Designing an antibody Fv against an IstB-like ATP-binding domain-containing protein from Actinomycetes

Target, possibly one domain of the protein (residues unprefixed): MNPTSNALRASLKALRLPGMLETLDARLVQAHGGQLGHLDFLQVLCQDEITRRETVAFQRRLQRAKFEQQVTLVALFTS

Starting Fv (heavy chain H:, light chain L:, each numbered sequentially): VH: QVQLQESGAEVMKPGASVKISCKATGYTFLGYTMEWMKQRPGGGLEYIGEIILLYGDTYYNEKFKGKATFTADTSSNTAYMQLSSLTSEDSAVYYCARGPTAADYWGQGTTLTVSS VL: DIELTQSPATLSVTPGDSVSLSCRASQSVDDYLHWYQQKSHEPPRLLIKYALLLQSGIPSRFSGSGSGTDFTLSINSVETEDFGMYFCGQSAGWTHTFGGGTKLEIK

Computed backbone of the complex, before any changes:
């Protein structure tokens, strides 16, 4: 058992970093295999959360654009 | 092509134990957790708990402590859940699902019937 | 445990209608709210994770909104394949919990 792992997962939840939490074990497998040094491991975890946030922002813009298109079409057909 | 294949349906007598398997393919087994859920007919979903496959740590919903036990065989990419001291209350469909957090891929379900 | 209350219990609609399904948490779950679809004789399927993120392969007529305690799944122009059960689930707590579900059925 690894009490540091439980503490880290709790911290990632509390800090609202689900992108890091989701990939944590996969990135640890890479680090244990010698594919990632300590700085690289931390950087890719940070990038995983950055990517999640960019995806959320992109999906919000896409939903807004689709809503505006729908409202425009309704306005054209109901006036 | 992530796939979770559960073992087949079971019919058991009260007081027995059963072990349900969940074989994972198409992804790095240790890079994810395995969650287990129960669904009774007409009822909602209940979370039983999870195993952190990389370290073997387990978490159990208090309701299922002493009922469910999680293990895994990392050489065969297979997670297991054992249910002990079976009663009719244990009759349900049981799912394994890939974690952590959101359950993004689910097994097909294992139907357990406990009857005298 | 964090309770999730889904409403309505049943929603009867005609294909082409747009609908919204509600999930309310007994305490804040931040963004850790996920939506699942379950058709008869099938396992649940993840539609949306972290309140907002549409899963790969899920049609764009599905969308999620909300944070904290109040969450909504929206389906724009329901198709016949969309009928079935919808569950919300939270992973903010160590014990994950699910809502009771909303049945989407043809009118």
């Amino acid at each position: 058992m690894n009490p540091t792992s439980n503490a880290l997962r709790a911290s990632l939840k509390a800090l609202r970093l689900p992108g890091m939490l989701e990939t944590l074990d996969a990135r640890l497998v890479q680090a244990h295999g010698g594919q990632l040094g300590h700085l690289d491991f931390l950087q890719v975890l940070c990038q995983d959360e950055i990517t999640r946030r960019e995806t959320v922002a992109f999906q919000r813009r896409l939903q807004r654009a689709k809503f505006e298109q729908q409202v425009t079409l309704v306005a054209l057909f109901t006036s | 092509q992530v796939q979770l294949q559960e073992s087949g349906a079971e019919v058991m007598k009260p007081g027995a134990s059963v072990k349900i398997s969940c074989k994972a393919t198409g992804y790095t087994f240790l890079g994810y957790t395995m969650e287990w859920m129960k669904q009774r007919p007409g009822g909602g979903l209940e979370y039983i708990g999870e195993i952190i496959l990389l370290y073997g740590d387990t978490y159990y919903n208090e309701k299922f402590k002493g009922k469910a036990t999680f293990t895994a065989d990392t050489s065969s990419n297979t997670a297991y859940m054992q249910l002990s001291s079976l009663t009719s209350e244990d009759s349900a469909v049981y799912y394994c699902a890939r974690g952590p957090t959101a359950a993004d891929y689910w097994g097909q379900g294992t139907t357990l019937t406990v009857s005298s | 445990d964090i309770e999730l209350t889904q409403s309505p219990a049943t929603l009867s609609v005609t294909p082409g209608d747009s609908v919204s399904l509600s999930c309310r948490a007994s305490q804040s779950v931040d963004d850790y709210l996920h939506w699942y679809q379950q058709k008869s004789h099938e396992p649940p399927r993840l539609l949306i994770k972290y309140a907002l993120l549409l899963q790969s392969g899920i049609p764009s007529r599905f969308s999620g909104s909300g944070s904290g305690t109040d969450f909504t799944l929206s389906i724009n122009s329901v198709e016949t394949e969309d009928f079935g059960m919808y569950f919300c689930g939270q992973s903010a707590g160590w014990t994950h919990t699910f809502g009771g579900g909303t049945k989407l059925e043809i009118k």

All structures and binding effects described here come from computed predictions rather than measurements.

Design 1. What do H:G31K in CDR-H1 and L:W94D in CDR-L3 do to the starting Fv, our first reference? Prediction: affinity falls sharply. H:G31 makes a backbone-to-backbone hydrogen bond with A26, which the lysine exchanges for packing against A26 and V29. L:W94 rests on A10, whereas the aspartate only grazes K13. Either mutation could be responsible, and neither is kept.

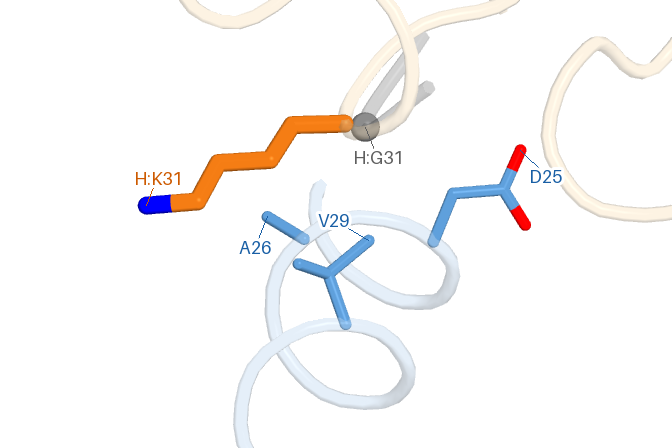
H:G31K beside D25, A26 and V29, with the old side chain gray, the new one orange and target residues blue. Only one of the repeated predictions is pictured each time, with dashes for its possible hydrogen bonds; the text goes by what most predictions agree on, which may be fewer bonds.

Design 2. How does H:L30S in CDR-H1 fare together with L:Y50H in CDR-L2? Prediction: the modelled interaction gets weaker. Leucine and serine both merely brush D25 and V29, and histidine lies against P18 as tyrosine does. The smaller ring may cover the proline less well, but the contacts do not single out a cause. The reference stays.

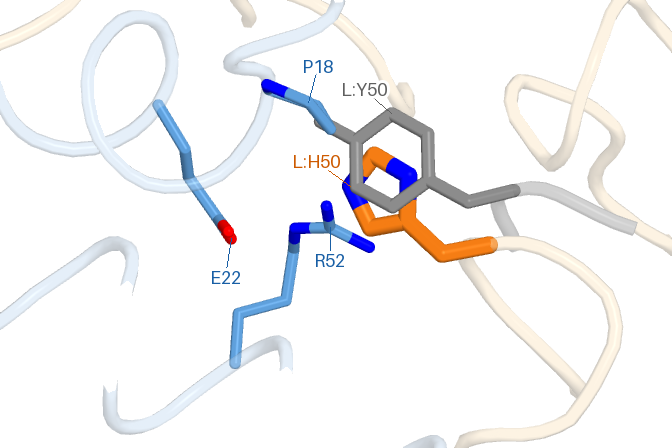
L:Y50H with P18, E22 and R52.

Design 3. What happens when H:I52A shortens a side chain in CDR-H2? Prediction: affinity is about unchanged. Isoleucine packs against R9, while alanine hardly reaches it. Nearby, H:D57 leaves M1 to hydrogen-bond with S5, and H:L54 shifts from D25 to V29. These gains and losses may cancel, and the mutation is not adopted.

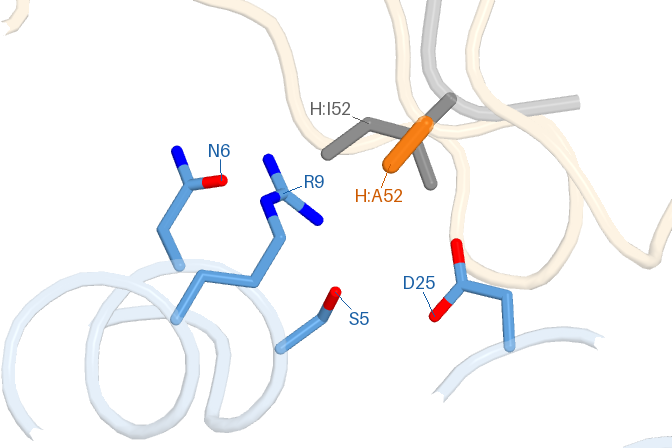
H:I52A with S5, N6, R9 and D25.

Design 4. What is the effect of L:L52Y in CDR-L2? Prediction: the modelled interaction holds level. Leucine already leans on R60, and tyrosine adds a hydrogen bond to it and packing with V56. However, the L:A92 backbone loses its bond to K13. Extra local contacts bring no net gain, so leucine stays.

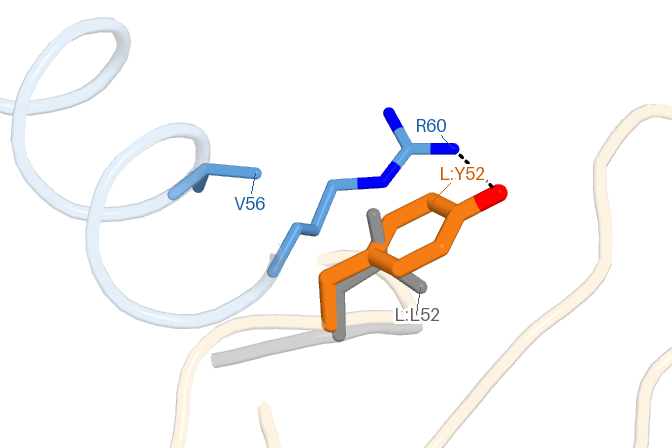
L:L52Y with V56 and R60.

Design 5. How does CDR-H3 respond to H:P100Y? Prediction: the mutation is expected to hurt. Proline sits against E22. Tyrosine also reaches R9 and L21, hydrogen-bonding to R9 and the L21 backbone. Yet L:A92 and L:G93 lose their backbone bonds to K13, and H:D104 comes near the like-charged E22. The large ring may disturb how the surrounding loops sit, and it is dropped.

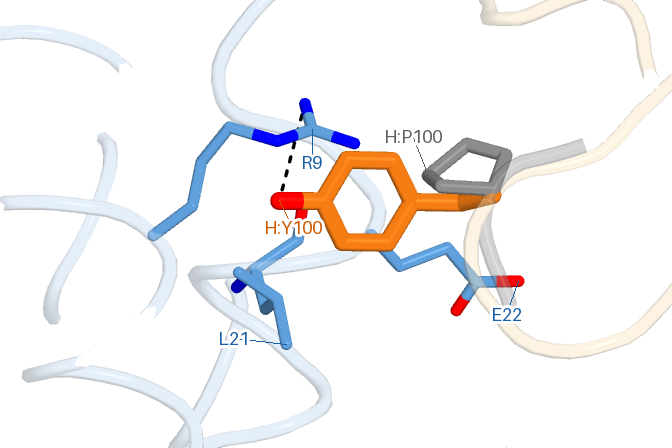
H:P100Y with R9, L21 and E22.

Design 6. What does L:W94I do in CDR-L3? Prediction: affinity rises. The contacts do not explain this: tryptophan packs against A10, isoleucine has no persistent partner, L:G93 loses its bond to K13, and H:D104 approaches E22. A compact, branched side chain may simply suit the loop better. This design becomes the reference.

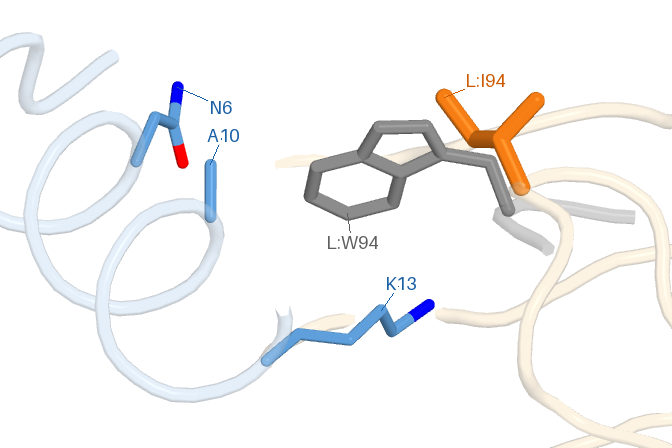
L:W94I with N6, A10 and K13.

Design 7. What does H:I52A do now that L:I94 is present? Prediction: the modelled interaction weakens. Packing on R9 again dwindles to a light touch. H:D57 gains a hydrogen bond to S5 and L:D31 a salt bridge to R52, but H:L54, H:Y55 and H:D57 lose packing with D25, S5 and M1, respectively. CDR-H2 appears less well seated in this setting, so the reference is unchanged.

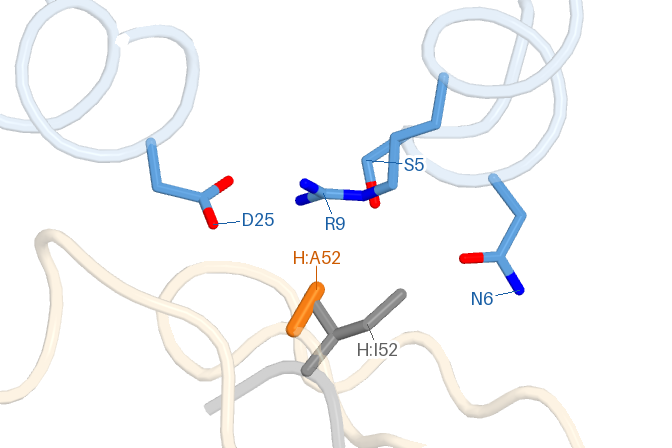
H:I52A with S5, N6, R9 and D25.

Design 8. What if H:I52A is paired with H:D57S in the same loop? Prediction: affinity stays close to the reference. Alanine only skims R9 and D25. Aspartate contacts M1 and hydrogen-bonds to the backbones of M1 and N2, while serine bonds to S5 instead. Comparison with design 7 suggests that the small, neutral serine offsets the cost of alanine. The pair is not carried forward.

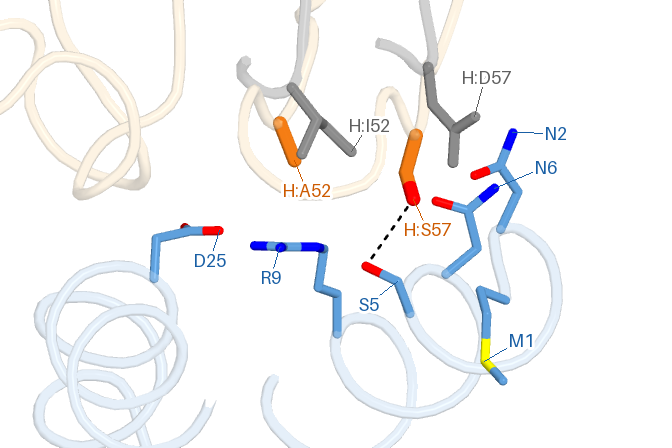
H:D57S and H:I52A with M1, N2, S5, N6, R9 and D25.

Design 9. How does H:D57S fare alongside L:Y32V in CDR-L1? Prediction: the pair is expected to help. Serine keeps the hydrogen bond to the N2 backbone but lets go of M1. Valine retains tyrosine's packing on P18 while giving up its packing and hydrogen bond with K13. Meanwhile, H:P100 gains contact with L21, H:T101 gains P18 and E22, and H:D104 moves away from E22. Removing bulk may let CDR-H3 settle onto this partly hydrophobic patch, though this comparison cannot divide the credit. Both mutations enter the reference.

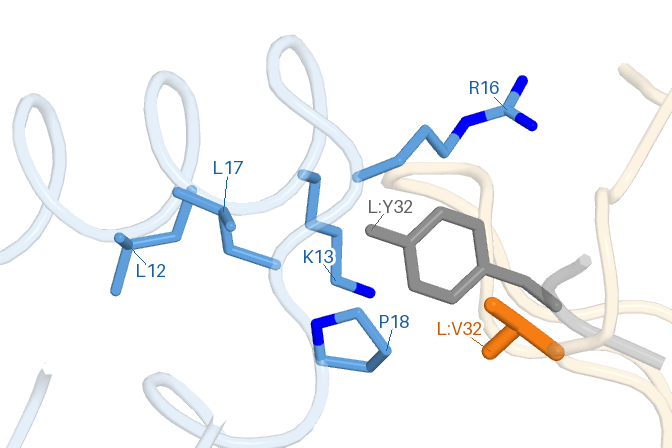
L:Y32V with L12, K13, R16, L17 and P18.

Design 10. What follows from L:V29Y in CDR-L1 plus L:K49Y in the framework? Prediction: affinity barely moves. Valine only grazes R16, lysine forms a salt bridge with E22, and neither tyrosine finds a steady partner. L:D30 also loses its bridge to R16, while L:D31 switches from R52 to R60. These charge pairs may contribute little individually, as often happens at exposed sites. Neither mutation is kept.

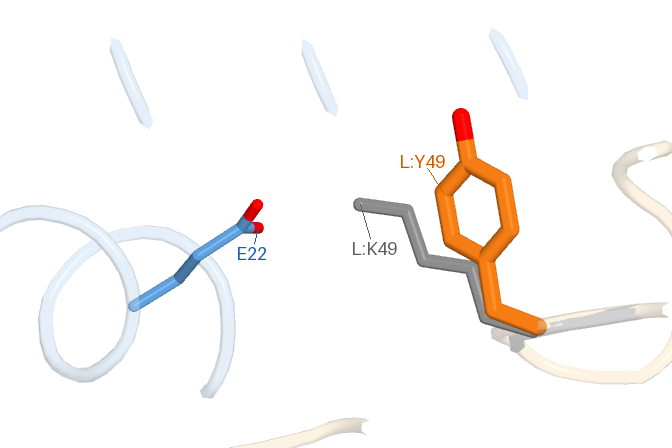
L:K49Y with E22.

Design 11. What comes of combining H:G31S in CDR-H1 with H:P100W in CDR-H3? Prediction: affinity falls. Serine touches A26 but lacks glycine's backbone hydrogen bond. Tryptophan packs on E22 and bonds to its backbone, but loses proline's contact with L21, and H:T101 comes off E22. The result echoes designs 1 and 5, although either mutation could carry the cost. The reference stands.

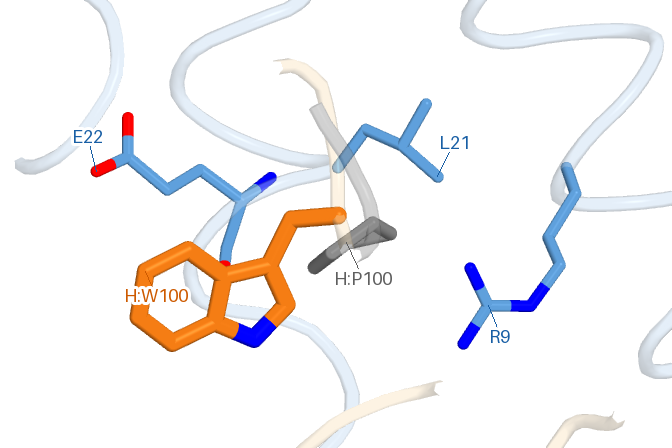
H:P100W with R9, L21 and E22.

Design 12. What happens when H:P100G removes that side chain altogether? Prediction: the modelled interaction is much the same. Glycine makes only faint contact with L21 and E22, and H:T101 loses L21, while L:Y50 gains a hydrogen bond to the P18 backbone. With designs 5 and 11, this suggests that staying small matters more here than proline's own packing. Proline remains.

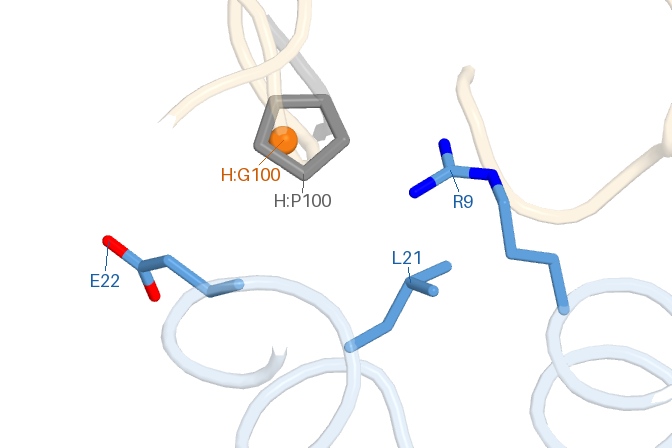
H:P100G with R9, L21 and E22.

Design 13. How does an indole ring, introduced by H:I52W, affect CDR-H2? Prediction: it is expected neither to help nor to hurt. Tryptophan packs against R9 as isoleucine does, and H:S57 gains a hydrogen bond to S5. Aromatic rings can pair well with arginine, but this one offers no evident advantage and is not kept.

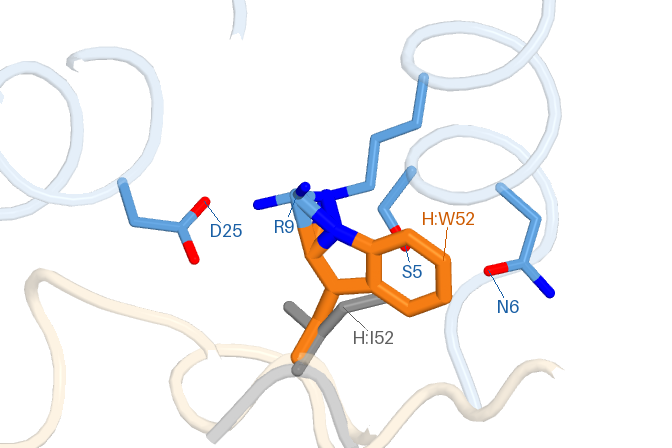
H:I52W with S5, N6, R9 and D25.

Design 14. What about H:I52Y at the same position? Prediction: affinity again stays level. Tyrosine also lies against R9. H:L54 picks up V29, and H:Y55 trades packing on L28 for a hydrogen bond to H32. The loop seems to accommodate a ring by rearranging its contacts, and the reference stays.

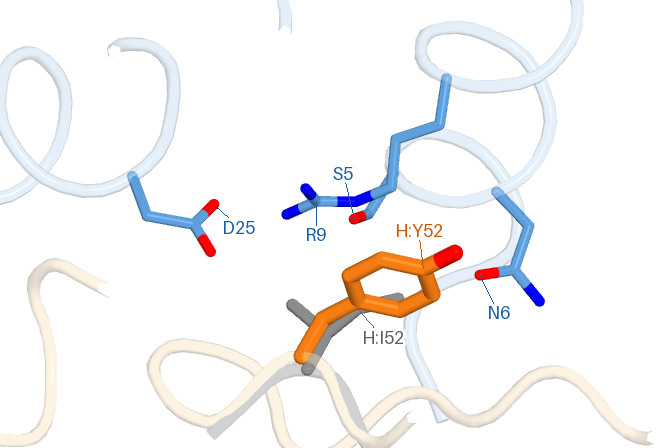
H:I52Y with S5, N6, R9 and D25.

Design 15. What do H:T101Y in CDR-H3 and L:I94L in CDR-L3 do together? Prediction: the modelled interaction gets much weaker. Threonine fits against P18, L21 and E22. Tyrosine reaches K13 but gives up E22, and neighboring H:P100 loses L21. Leucine packs on A10, which isoleucine only brushes. Crowding in CDR-H3 is a plausible cause, but the leucine cannot be ruled out. Both are dropped.

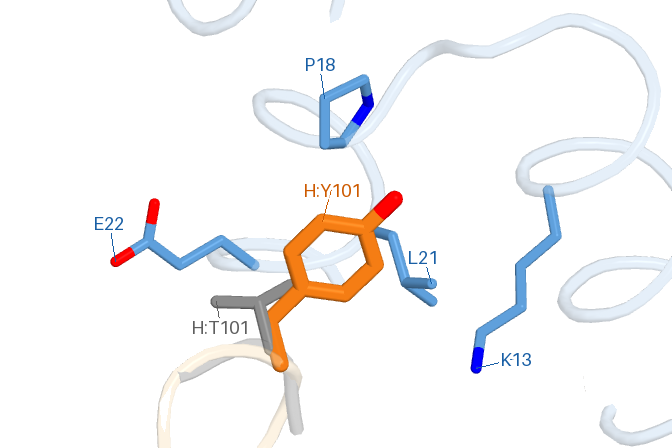
H:T101Y with K13, P18, L21 and E22.

Design 16. What does H:I52A do in a reference carrying H:S57, L:V32 and L:I94? Prediction: affinity rises. Alanine surrenders close packing on R9 and H:Y55 loses L28, but H:L54 gains V29, H:S57 bonds to S5, and L:I94 packs on K13. The smaller residue may let its neighbors settle. This design differs from design 8 only by L:Y32V, so the valine appears to help in this combination. H:I52A joins the reference.

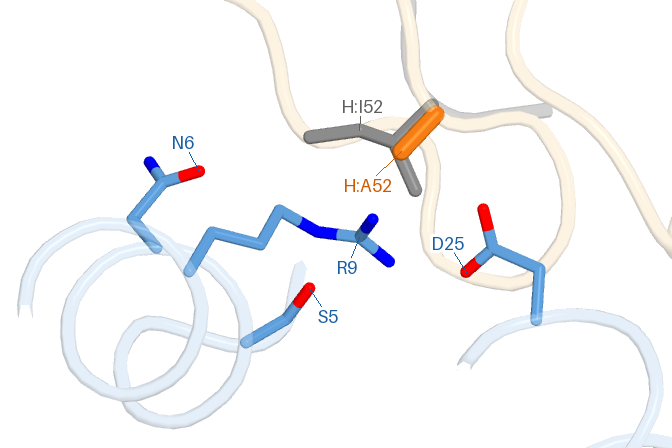
H:I52A with S5, N6, R9 and D25.

Design 17. What is the effect of H:Y55I in CDR-H2? Prediction: affinity shows no clear change. Tyrosine packs on N2 and S5, and isoleucine keeps only N2. H:T58 gains contact with M1, while L:I94 loses K13. The aromatic ring seems dispensable here, but replacing it gains nothing, so tyrosine stays.

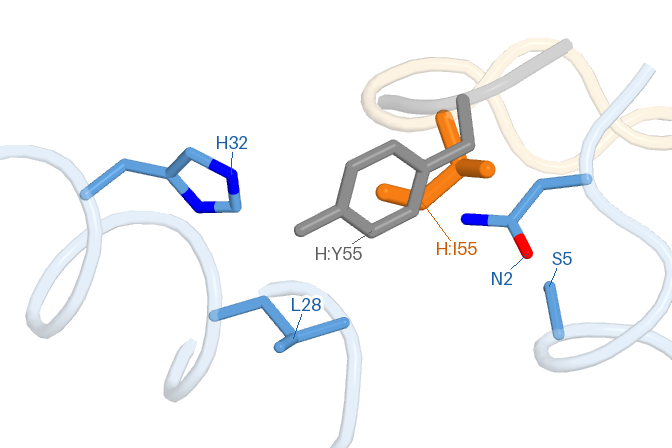
H:Y55I with N2, S5, L28 and H32.

The best overall is design 16, carrying H:I52A, H:D57S, L:Y32V and L:W94I. Its interface is modelled with confidence, and its predicted affinity is far above that of the starting Fv.

Final Fv: VH: QVQLQESGAEVMKPGASVKISCKATGYTFLGYTMEWMKQRPGGGLEYIGEIALLYGSTYYNEKFKGKATFTADTSSNTAYMQLSSLTSEDSAVYYCARGPTAADYWGQGTTLTVSS VL: DIELTQSPATLSVTPGDSVSLSCRASQSVDDVLHWYQQKSHEPPRLLIKYALLLQSGIPSRFSGSGSGTDFTLSINSVETEDFGMYFCGQSAGITHTFGGGTKLEIK

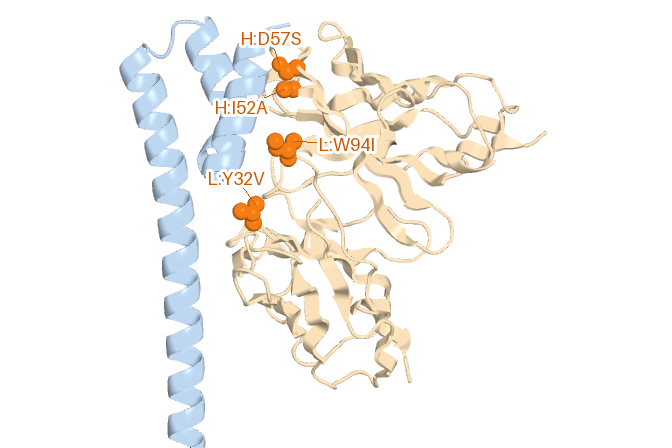
The final complex, with the target pale blue, the binder pale orange and side chains that differ from the start as orange spheres.

What does this target want from a binder? The predictions favor compact side chains against P18, L21 and E22: proline or glycine at H:100, threonine at H:101 and valine at L:32, with L:Y50 alongside. They favor isoleucine over tryptophan at L:94, beside A10 and K13, where the CDR-L3 backbone and L:H96 also hydrogen-bond to K13. H:G31 is worth keeping for its backbone bond to A26, although its replacements appear only in pairs.

In CDR-H2, the predictions favor a small polar H:S57 facing S5 and a hydrophobic H:L54 against L28 and V29. Alanine at H:52 is expected to help only in the setting that includes H:S57, L:V32 and L:I94. Elsewhere, L:L52 and L:L53 supply nonpolar packing along the helix from T55 to R60. L:D30, L:D31 and L:K49 complement the charges of R16, R52 and E22, though these pairings seem negotiable.

The main thing to avoid is a large aromatic residue at H:100 or H:101, since every design with one has lower predicted affinity. Rings at H:52 and L:52 are tolerated without benefit. Overall, the predictions favor small side chains that let the loops fit together over larger ones that add contacts of their own.